Side-chain swaps in an antibody Fv against a CdiI immunity protein domain

The target was a CdiI immunity protein domain-containing protein from Bacillota.

Target sequence: MQEFFNVNIEDELSNFLGGNFHQDIESPEQALQDYIDRQSKDWIQILIYCAESFLNSNLSDNEKEEFIESNAEIYFPAIELKPIEWLNNVVEQLKKAVITK

Starting Fv: VH: QVQLVQSGAEVKKPGSSVKVSCKASGYNFDKSDISWVRQAPGQGLEWIGGINLSKDKTNYNAKFQGRVTITVDKSTTTAYMELSSLRSEDTAVYFCARTDEYNLFNPLDVWGQGTTVTVSS VL: DIQMTQSPSSLSASVGDRVTITCKASQSIVYFLAWYQQKPGKAPKFLIYAATSLQSGVPDRFSGSGSGTDFTLTISSLQPEDFATYFCQQGFNQPFTFGQGTKLEIK

The two are predicted to dock like this:
């Protein structure tokens, strides 16, 4: 964790996951698109930073997947992705969105 | 109008100190960071240090450790940078610059006009 | 410290040309990159933050792109007032660091 940033990486990522991927969504794909449509470019870029920092952190894969599953209400076996794989895909989609915004 | 206005040019002898002021106006001073950046003749830009005004926290480039002090007077919305034990290689233009507290990318969006400090015997 | 390397160190171009300047970081800085324009005897002028976000009042012929370690500043149709030195700056880790500058000369 960078001491000089005003951003709490885990809080921002937890808020993103819990706020956007809940029981009432139509699908994870549509929920992500809805977030992209309503969110500013600046905040999408901050989220990419938070997600990449988390994914590249010293946490074990088990700890990373537990964090994702505890915050996102997604049944990962049904989408045939591990939580880490899914979050990496989310980051790539967010990066594509930044290019066009 | 957001503005940073610096004190005038200084000519100093080696071993002495210089204190440069930076008066801010046109925005909420307490909701920003102030950085100090220098530019030696014919050279690039070098970050000296800065202060987060909402947290009253200073940070310095280790290169200047022990020689630089950054302070503020919130009542006059003025930041100060004091550099001690001056050497000829400290000859440069010294800038103050701010970052808006809400810009997490830390750009230096407003710059003072610069203060030329010349260190010569 | 994060090293910022600009390329080229200088270039000459004609009015109306498309100009690109590159900036490389020694490690990923994600999108934490700003661009500045500096004319002789003046303070730097803020152009772009977050790699791609144009400051209000900056002409839209200026654009930024990139993420991670590789960044580009583009001037789509060069104007006489664009003669200046351009600097990139990383805002990711203190000490904040700058590229060495790219001097743009108008033919």
């Amino acid at each position: 964790m960078q001491e000089f940033f005003n951003v709490n990486i885990e809080d921002e990522l937890s808020n993103f996951l819990g706020g956007n991927f809940h029981q009432d969504i139509e699908s994870p794909e549509q929920a992500l698109q809805d977030y992209i449509d309503r969110q500013s470019k600046d905040w999408i870029q901050i989220l990419i930073y938070c997600a990449e920092s988390f994914l590249n952190s010293n946490l074990s894969d088990n700890e990373k997947e537990e964090f994702i599953e505890s915050n996102a209400e997604i049944y990962f076996p049904a989408i045939e992705l591990k939580p880490i794989e899914w979050l990496n895909n989310v980051v790539e989609q967010l990066k594509k969105a930044v290019i066009t915004k | 109008q957001v503005q940073l206005v610096q004190s005038g040019a200084e000519v100093k002898k080696p071993g002495s100190s210089v204190k440069v002021s930076c008066k801010a106006s046109g925005y909420n001073f307490d909701k920003s960071d102030i950085s100090w950046v220098r530019q030696a003749p014919g050279q690039g830009l070098e970050w000296i240090g800065g202060i987060n005004l909402s947290k009253d926290k200073t940070n310095y480039n280790a290169k200047f450790q022990g020689r630089v002090t950054i302070t503020v007077d919130k009542s006059t919305t003025t930041a100060y940078m004091e550099l001690s034990s001056l050497r000829s290689e400290d000859t440069a233009v010294y800038f103050c610059a701010r970052t808006d507290e809400y810009n997490l990318f830390n750009p230096l969006d407003v710059w003072g006009q610069g203060t030329t400090v010349t260190v010569s015997s | 410290d994060i090293q910022m390397t600009q390329s080229p160190s200088s270039l000459s171009a004609s009015v109306g040309d498309r100009v690109t300047i590159t900036c490389k970081a020694s490690q990923s800085i994600v999108y934490f990159l700003a661009w500045y324009q500096q004319k002789p005897g003046k303070a730097p002028k803020f152009l772009i933050y977050a790699a791609t976000s144009l400051q209000s009042g900056v002409p839209d012929r200026f654009s930024g792109s990139g993420s991670g370690t590789d960044f580009t500043l583009t001037i789509s149709s060069l104007q006489p007032e664009d003669f200046a030195t351009y600097f990139c700056q990383q805002g990711f880790n203190q000490p904040f660091t700058f590229g060495q500058g790219t001097k743009l000369e108008i033919k």

The site on the target had two parts: an N-terminal stretch from Met1 to Val7, and a helical face from Lys41 to Asn56, with Val98 nearby. Numbering ran sequentially along each chain, without an antibody scheme. Binder residues are marked VH or VL. All structures and binding outcomes were computed predictions, with no experiment behind them. Each trial modified the best design so far, called the parent.

Trial 1. Leucine went in place of VH Phe105, which had rested on target Asp42, Gln45 and Ile46, and glycine in place of VL Asn93, which had hydrogen-bonded to target Gln2. Introducing both was predicted to lower binding sharply, and the parent stayed. No reliable pose emerged, so neither the smaller side chain nor the more flexible backbone could be singled out.

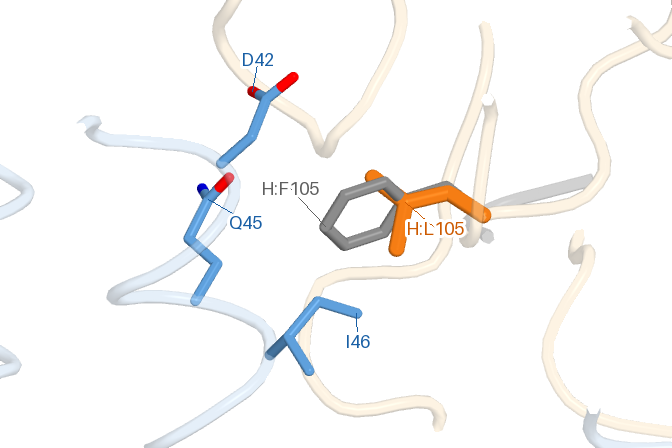
Leucine (orange) in place of VH Phe105 (gray), overlaid on the parent's pose, with target Asp42, Gln45 and Ile46 in blue. Throughout, dashed lines are the polar contacts of just the one model drawn; the text goes by what most predictions agree on, which may be fewer bonds.

Trial 2. Tyrosine went in place of VL Ala50, which had a backbone hydrogen bond to target Gln45, and isoleucine in place of VL Gln94, which had touched target Phe4. So edited, the Fv was expected to bind far less strongly and was dropped. It could not be placed with confidence. Tyrosine may have crowded the helix, though neither swap was tested alone.

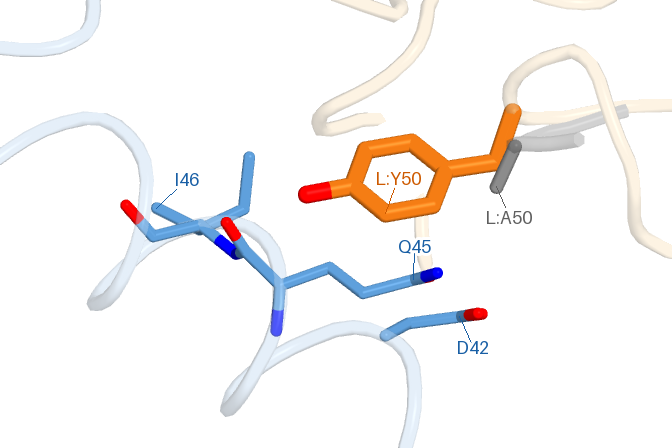
Tyrosine in place of VL Ala50, with target Asp42, Gln45 and Ile46.

Trial 3. Arginine went in place of VL Tyr31, which had lain against target Gln45, Ile48 and Val98, and aspartate in place of VL Asn93, the partner of target Gln2. The pair made for a much worse predicted binder and was discarded. The pose was uncertain. A charge on the largely nonpolar patch was one plausible cost, but the aspartate could also have contributed.

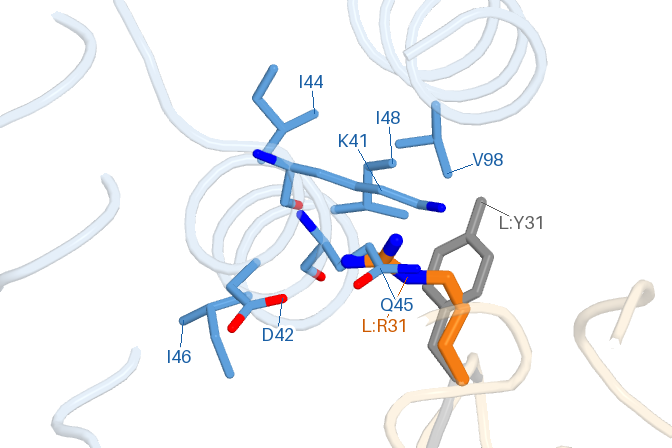
Arginine in place of VL Tyr31, overlaid on the parent's pose, with target Gln45, Ile48 and Val98.

Trial 4. In CDR-H3, glutamine went in place of VH Leu104, which had nestled among target Val7, Trp43 and Ile46. Predicted affinity stayed about level with the parent, which was retained. Glutamine still touched target Val7 and hydrogen-bonded to the backbone of target Asn6, perhaps offsetting the lost hydrophobic contacts.

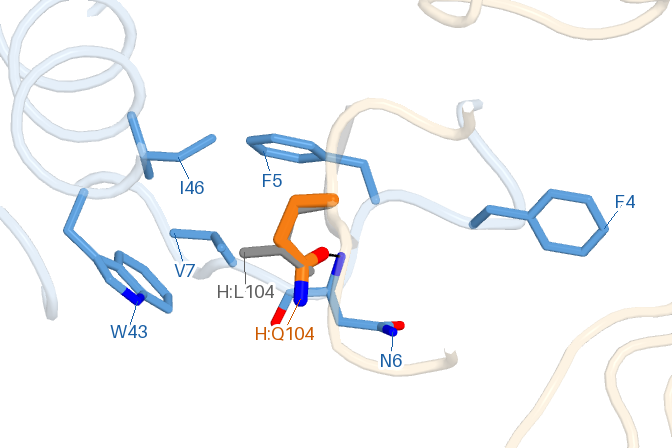
Glutamine in place of VH Leu104, with target Asn6, Val7, Trp43 and Ile46.

Trial 5. In CDR-L1, tyrosine went in place of VL Val30, which had touched target Tyr49. The swap greatly improved modelled binding, and this variant became the parent. The ring kept that contact and also reached target Glu52, suggesting that it covered helical surface beyond the reach of the short valine.

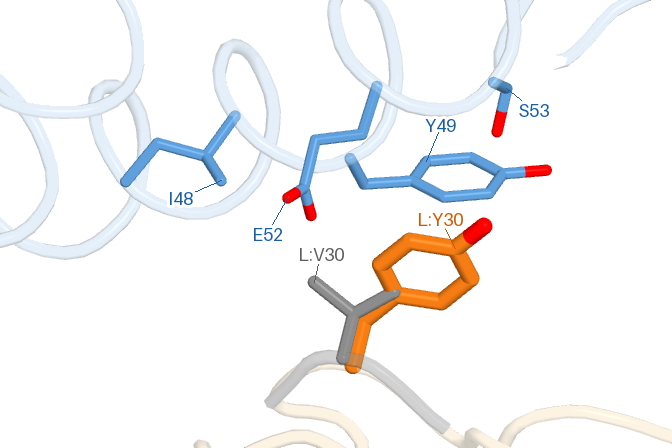
Tyrosine in place of VL Val30, with target Tyr49 and Glu52.

Trial 6. Aspartate went in place of VH Asn59, which had grazed target Glu3 and Phe4, and methionine in place of VL Phe32, which had contacted target Phe5 and Tyr49. Predicted binding was severely impaired, and the parent stood. Aspartate made no lasting contact, methionine kept only target Phe5, and VL Asn93 lost its bond to target Gln2. Losing aromatic packing against target Tyr49 may have been part of the cost.

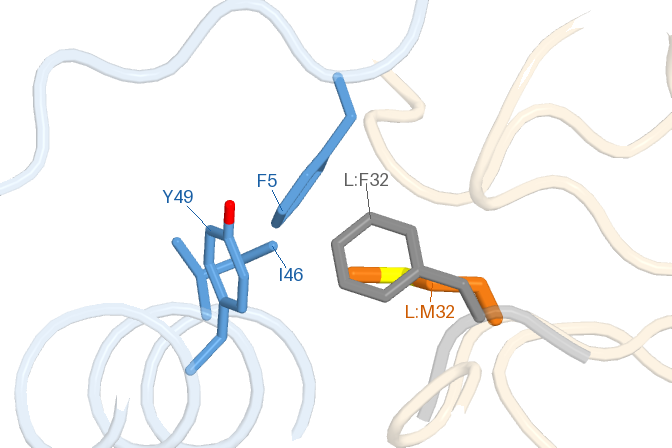
Methionine in place of VL Phe32, with target Phe5, Ile46 and Tyr49.

Trial 7. Aspartate went in place of VL Tyr30, which had covered target Tyr49 and Glu52, and asparagine in place of VL Tyr31, which had covered target Gln45, Ile48 and Val98. Introducing these lowered computed binding steeply, and neither was kept. There was no dependable pose. Small polar groups probably replaced the rings poorly, and target Glu52 may have repelled the aspartate.

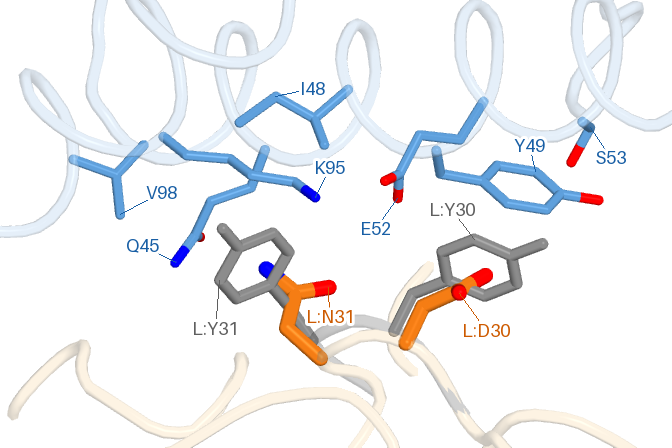
Aspartate and asparagine in place of VL Tyr30 and Tyr31, overlaid on the parent's pose, with target Gln45, Ile48, Tyr49 and Glu52.

Trial 8. In CDR-L2, methionine went in place of VL Ala50, with its backbone hydrogen bond to target Gln45. The edited Fv was predicted to bind much less strongly and was set aside. Methionine kept the bond and pressed against that glutamine, and VL Thr52 gained hydrogen bonds. However, VH Asp33, Leu104 and Phe105 lost contact with target Phe4, Val7 and Gln45, respectively. The added bulk seemed to shift the Fv at the expense of VH.

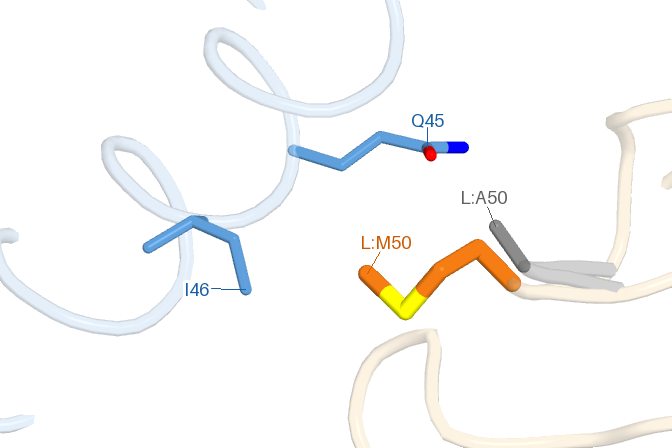
Methionine in place of VL Ala50, with target Gln45 and Ile46.

Trial 9. Isoleucine went in place of VH Asp33, which had sat against target Phe4, and glutamate in place of VH Asn59, which had brushed target Glu3 and Phe4. Together they made for a better predicted binder, which became the parent. Both new side chains and VH Trp47 met target Phe4, and VH Asn52 hydrogen-bonded to its backbone and to target Asn6. VH Lys55 lost its bond to target Asn6, while VL Phe32 and Gln94 left target Phe5 and Phe4, respectively. A less polar enclosure for target Phe4 may have outweighed those losses, though neither swap was isolated.

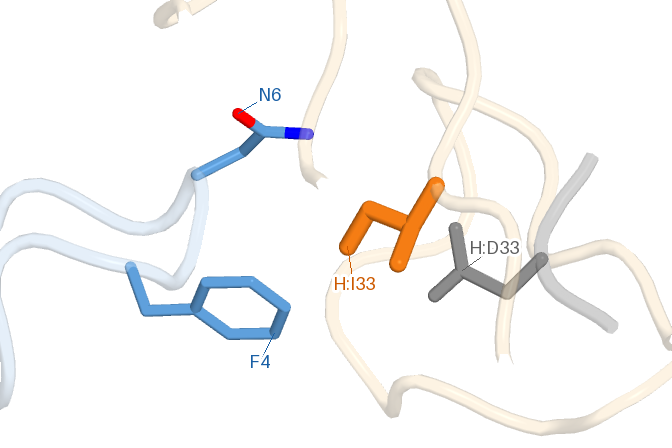
Isoleucine in place of VH Asp33, with target Phe4 and Asn6.

Trial 10. In CDR-L3, valines went in place of VL Phe92, which had touched target Tyr49, and VL Gln94, which by then lay against target Phe5. Predicted affinity rose above the parent's, and both swaps were carried forward. VL Val92 still met target Tyr49, and VL Val94 touched target Phe4 and Phe5. VL Ser53 gained a hydrogen bond to target Asp42, while VH Trp47 left target Phe4. Compact nonpolar side chains may have fitted these rings better, but the credit belonged to the pair.

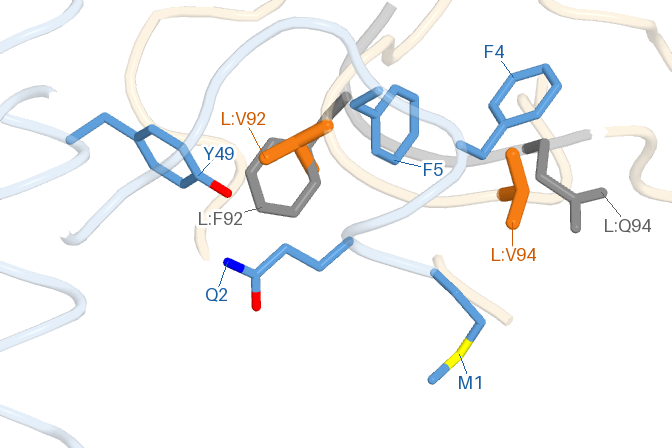
Valines in place of VL Phe92 and Gln94, with target Phe4, Phe5 and Tyr49.

Trial 11. Methionine went in place of VH Asn106, which had contacted target Phe5, and aspartate in place of VL Thr52, which had hydrogen-bonded to target Lys41. The swaps had essentially no effect on predicted binding and were not adopted. Methionine kept the contact and aspartate formed a salt bridge with the lysine, while VL Ser53 lost its bond to target Asp42. The bridge may have barely repaid the cost of stripping water from its charges.

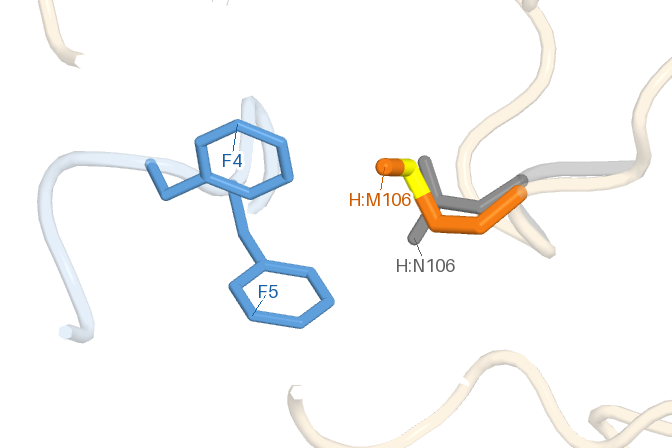
Methionine in place of VH Asn106, with target Phe4 and Phe5.

Trial 12. Asparagine went in place of VL Tyr31, which had spanned target Gln45, Ile48 and Val98. Modelled binding was badly impaired, and the parent remained. Asparagine reached only target Gln45, which VH Phe105 no longer touched, and VL Tyr49 and Thr52 lost their hydrogen bonds to target Asp42 and Lys41. New contacts from VL Tyr30 and VH Trp47 did not compensate. The lost ring had probably anchored the Fv on the nonpolar patch.

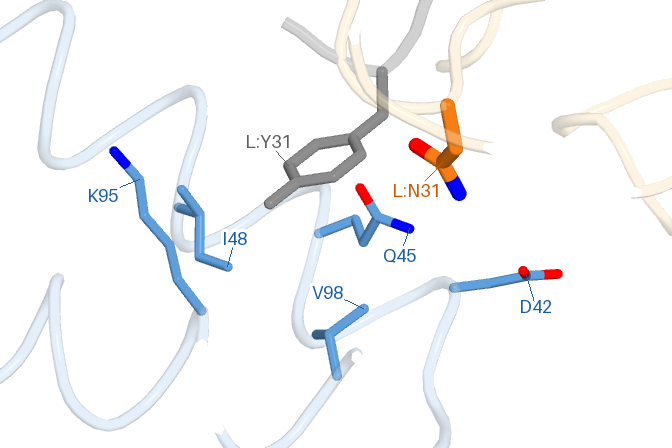
Asparagine in place of VL Tyr31, with target Gln45, Ile48 and Val98.

Trial 13. Histidine went in place of VL Tyr30, which had rested on target Tyr49 and Glu52, and leucine in place of VL Val94, which had met target Phe4 and Phe5. Introducing both left predicted binding about intact, and the parent stayed. Both kept their partners, and histidine added a hydrogen bond to target Glu52, while VL Ser53 lost its bond to target Asp42. Retaining a ring and an aliphatic group apparently sufficed.

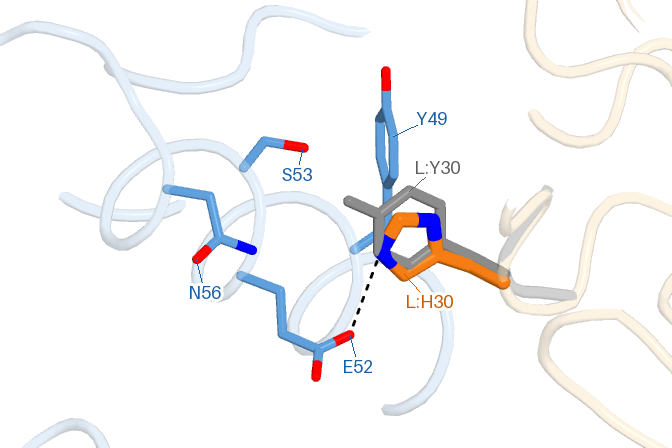
Histidine in place of VL Tyr30, with target Tyr49 and Glu52.

Trial 14. Serine went in place of VL Thr52, the hydrogen-bond partner of target Lys41, and leucine in place of VL Val92, which had touched target Tyr49. This Fv was expected to bind about as strongly as the parent and did not replace it. Both contacts persisted, presumably because each swap conserved the relevant chemistry.

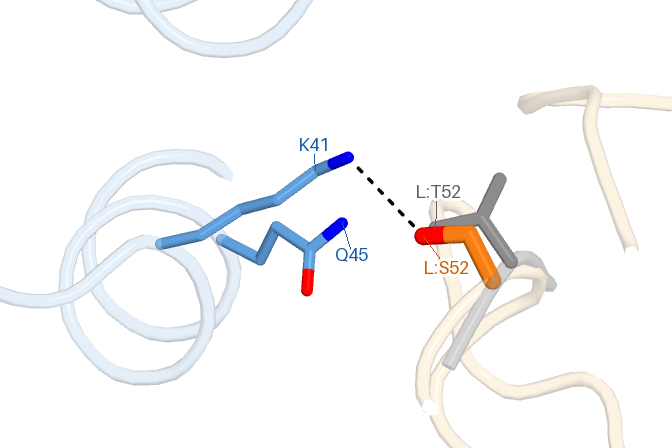
Serine in place of VL Thr52, with target Lys41 and Gln45.

Trial 15. Tyrosine went in place of VH Asn52, which had touched target Phe4 and hydrogen-bonded to its backbone and to target Asn6, and aspartate in place of VL Thr52, the partner of target Lys41. The pair made for a worse predicted binder and was dropped. Aspartate again formed its salt bridge, while tyrosine lay on target Phe5 and Asn6 without the old bonds. VH Ile33 moved from target Phe4 to Phe5, and VH Lys55 and Glu101 lost hydrogen bonds, although VH Asn106 gained one. Since the aspartate had been tolerated in trial 11, disruption by the bulky tyrosine was the likelier cause.

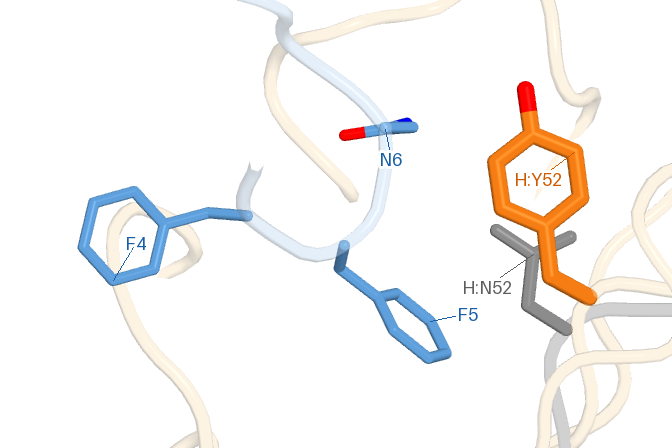
Tyrosine in place of VH Asn52, with target Phe4, Phe5 and Asn6.

Trial 16. Phenylalanine went in place of VL Tyr30, which had lain across target Tyr49 and Glu52. Computed affinity stayed roughly level with the parent, which was kept. The ring held both contacts, suggesting that the hydroxyl added little.

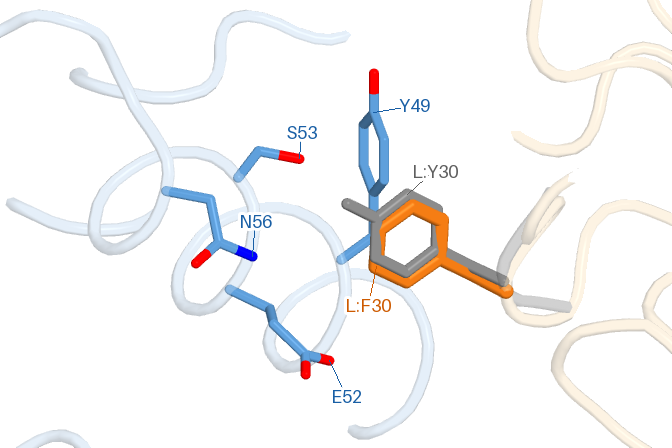
Phenylalanine in place of VL Tyr30, with target Tyr49 and Glu52.

The best design overall came from trial 10. It carried VH Ile33 and Glu59 with VL Tyr30, Val92 and Val94, had a confidently modelled interface, and was predicted to bind far better than the start.

Final Fv: VH: QVQLVQSGAEVKKPGSSVKVSCKASGYNFDKSIISWVRQAPGQGLEWIGGINLSKDKTEYNAKFQGRVTITVDKSTTTAYMELSSLRSEDTAVYFCARTDEYNLFNPLDVWGQGTTVTVSS VL: DIQMTQSPSSLSASVGDRVTITCKASQSIYYFLAWYQQKPGKAPKFLIYAATSLQSGVPDRFSGSGSGTDFTLTISSLQPEDFATYFCQQGVNVPFTFGQGTKLEIK

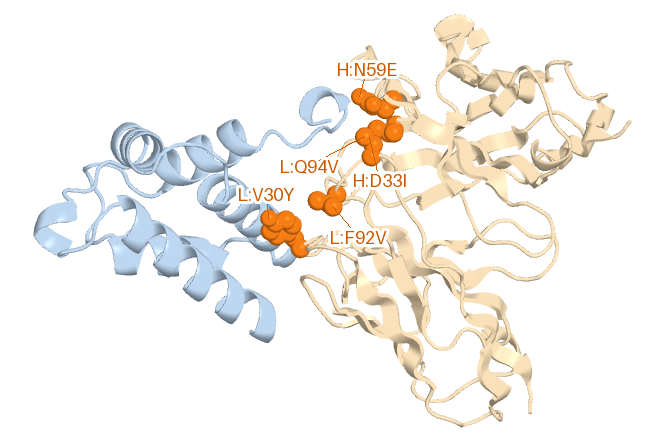
The final complex, with the target pale blue, the Fv pale orange and side chains differing from the start as orange spheres.

On the helical face, the predictions favored neighboring rings in CDR-L1: tyrosine at VL 31 over target Gln45, Ile48 and Val98, and tyrosine, phenylalanine or probably histidine at VL 30 over target Tyr49 and Glu52. They also favored a small residue at VL 50. VL Phe32 and VH Phe105 seemed worth keeping, though each was changed only in a pair.

Around target Phe4, Phe5 and Asn6, paired swaps favored VH Ile33 with Glu59, an aliphatic residue at VL 94, and the compact, hydrogen-bonding VH Asn52. Valine or leucine served at VL 92, and VL 52, VH 104 and VH 106 appeared tolerant. The clearest things to avoid were bulk at VL 50 and a small polar residue at VL 31. Variants that added a hydrogen bond to target Glu52 or a salt bridge to target Lys41 brought no predicted gain.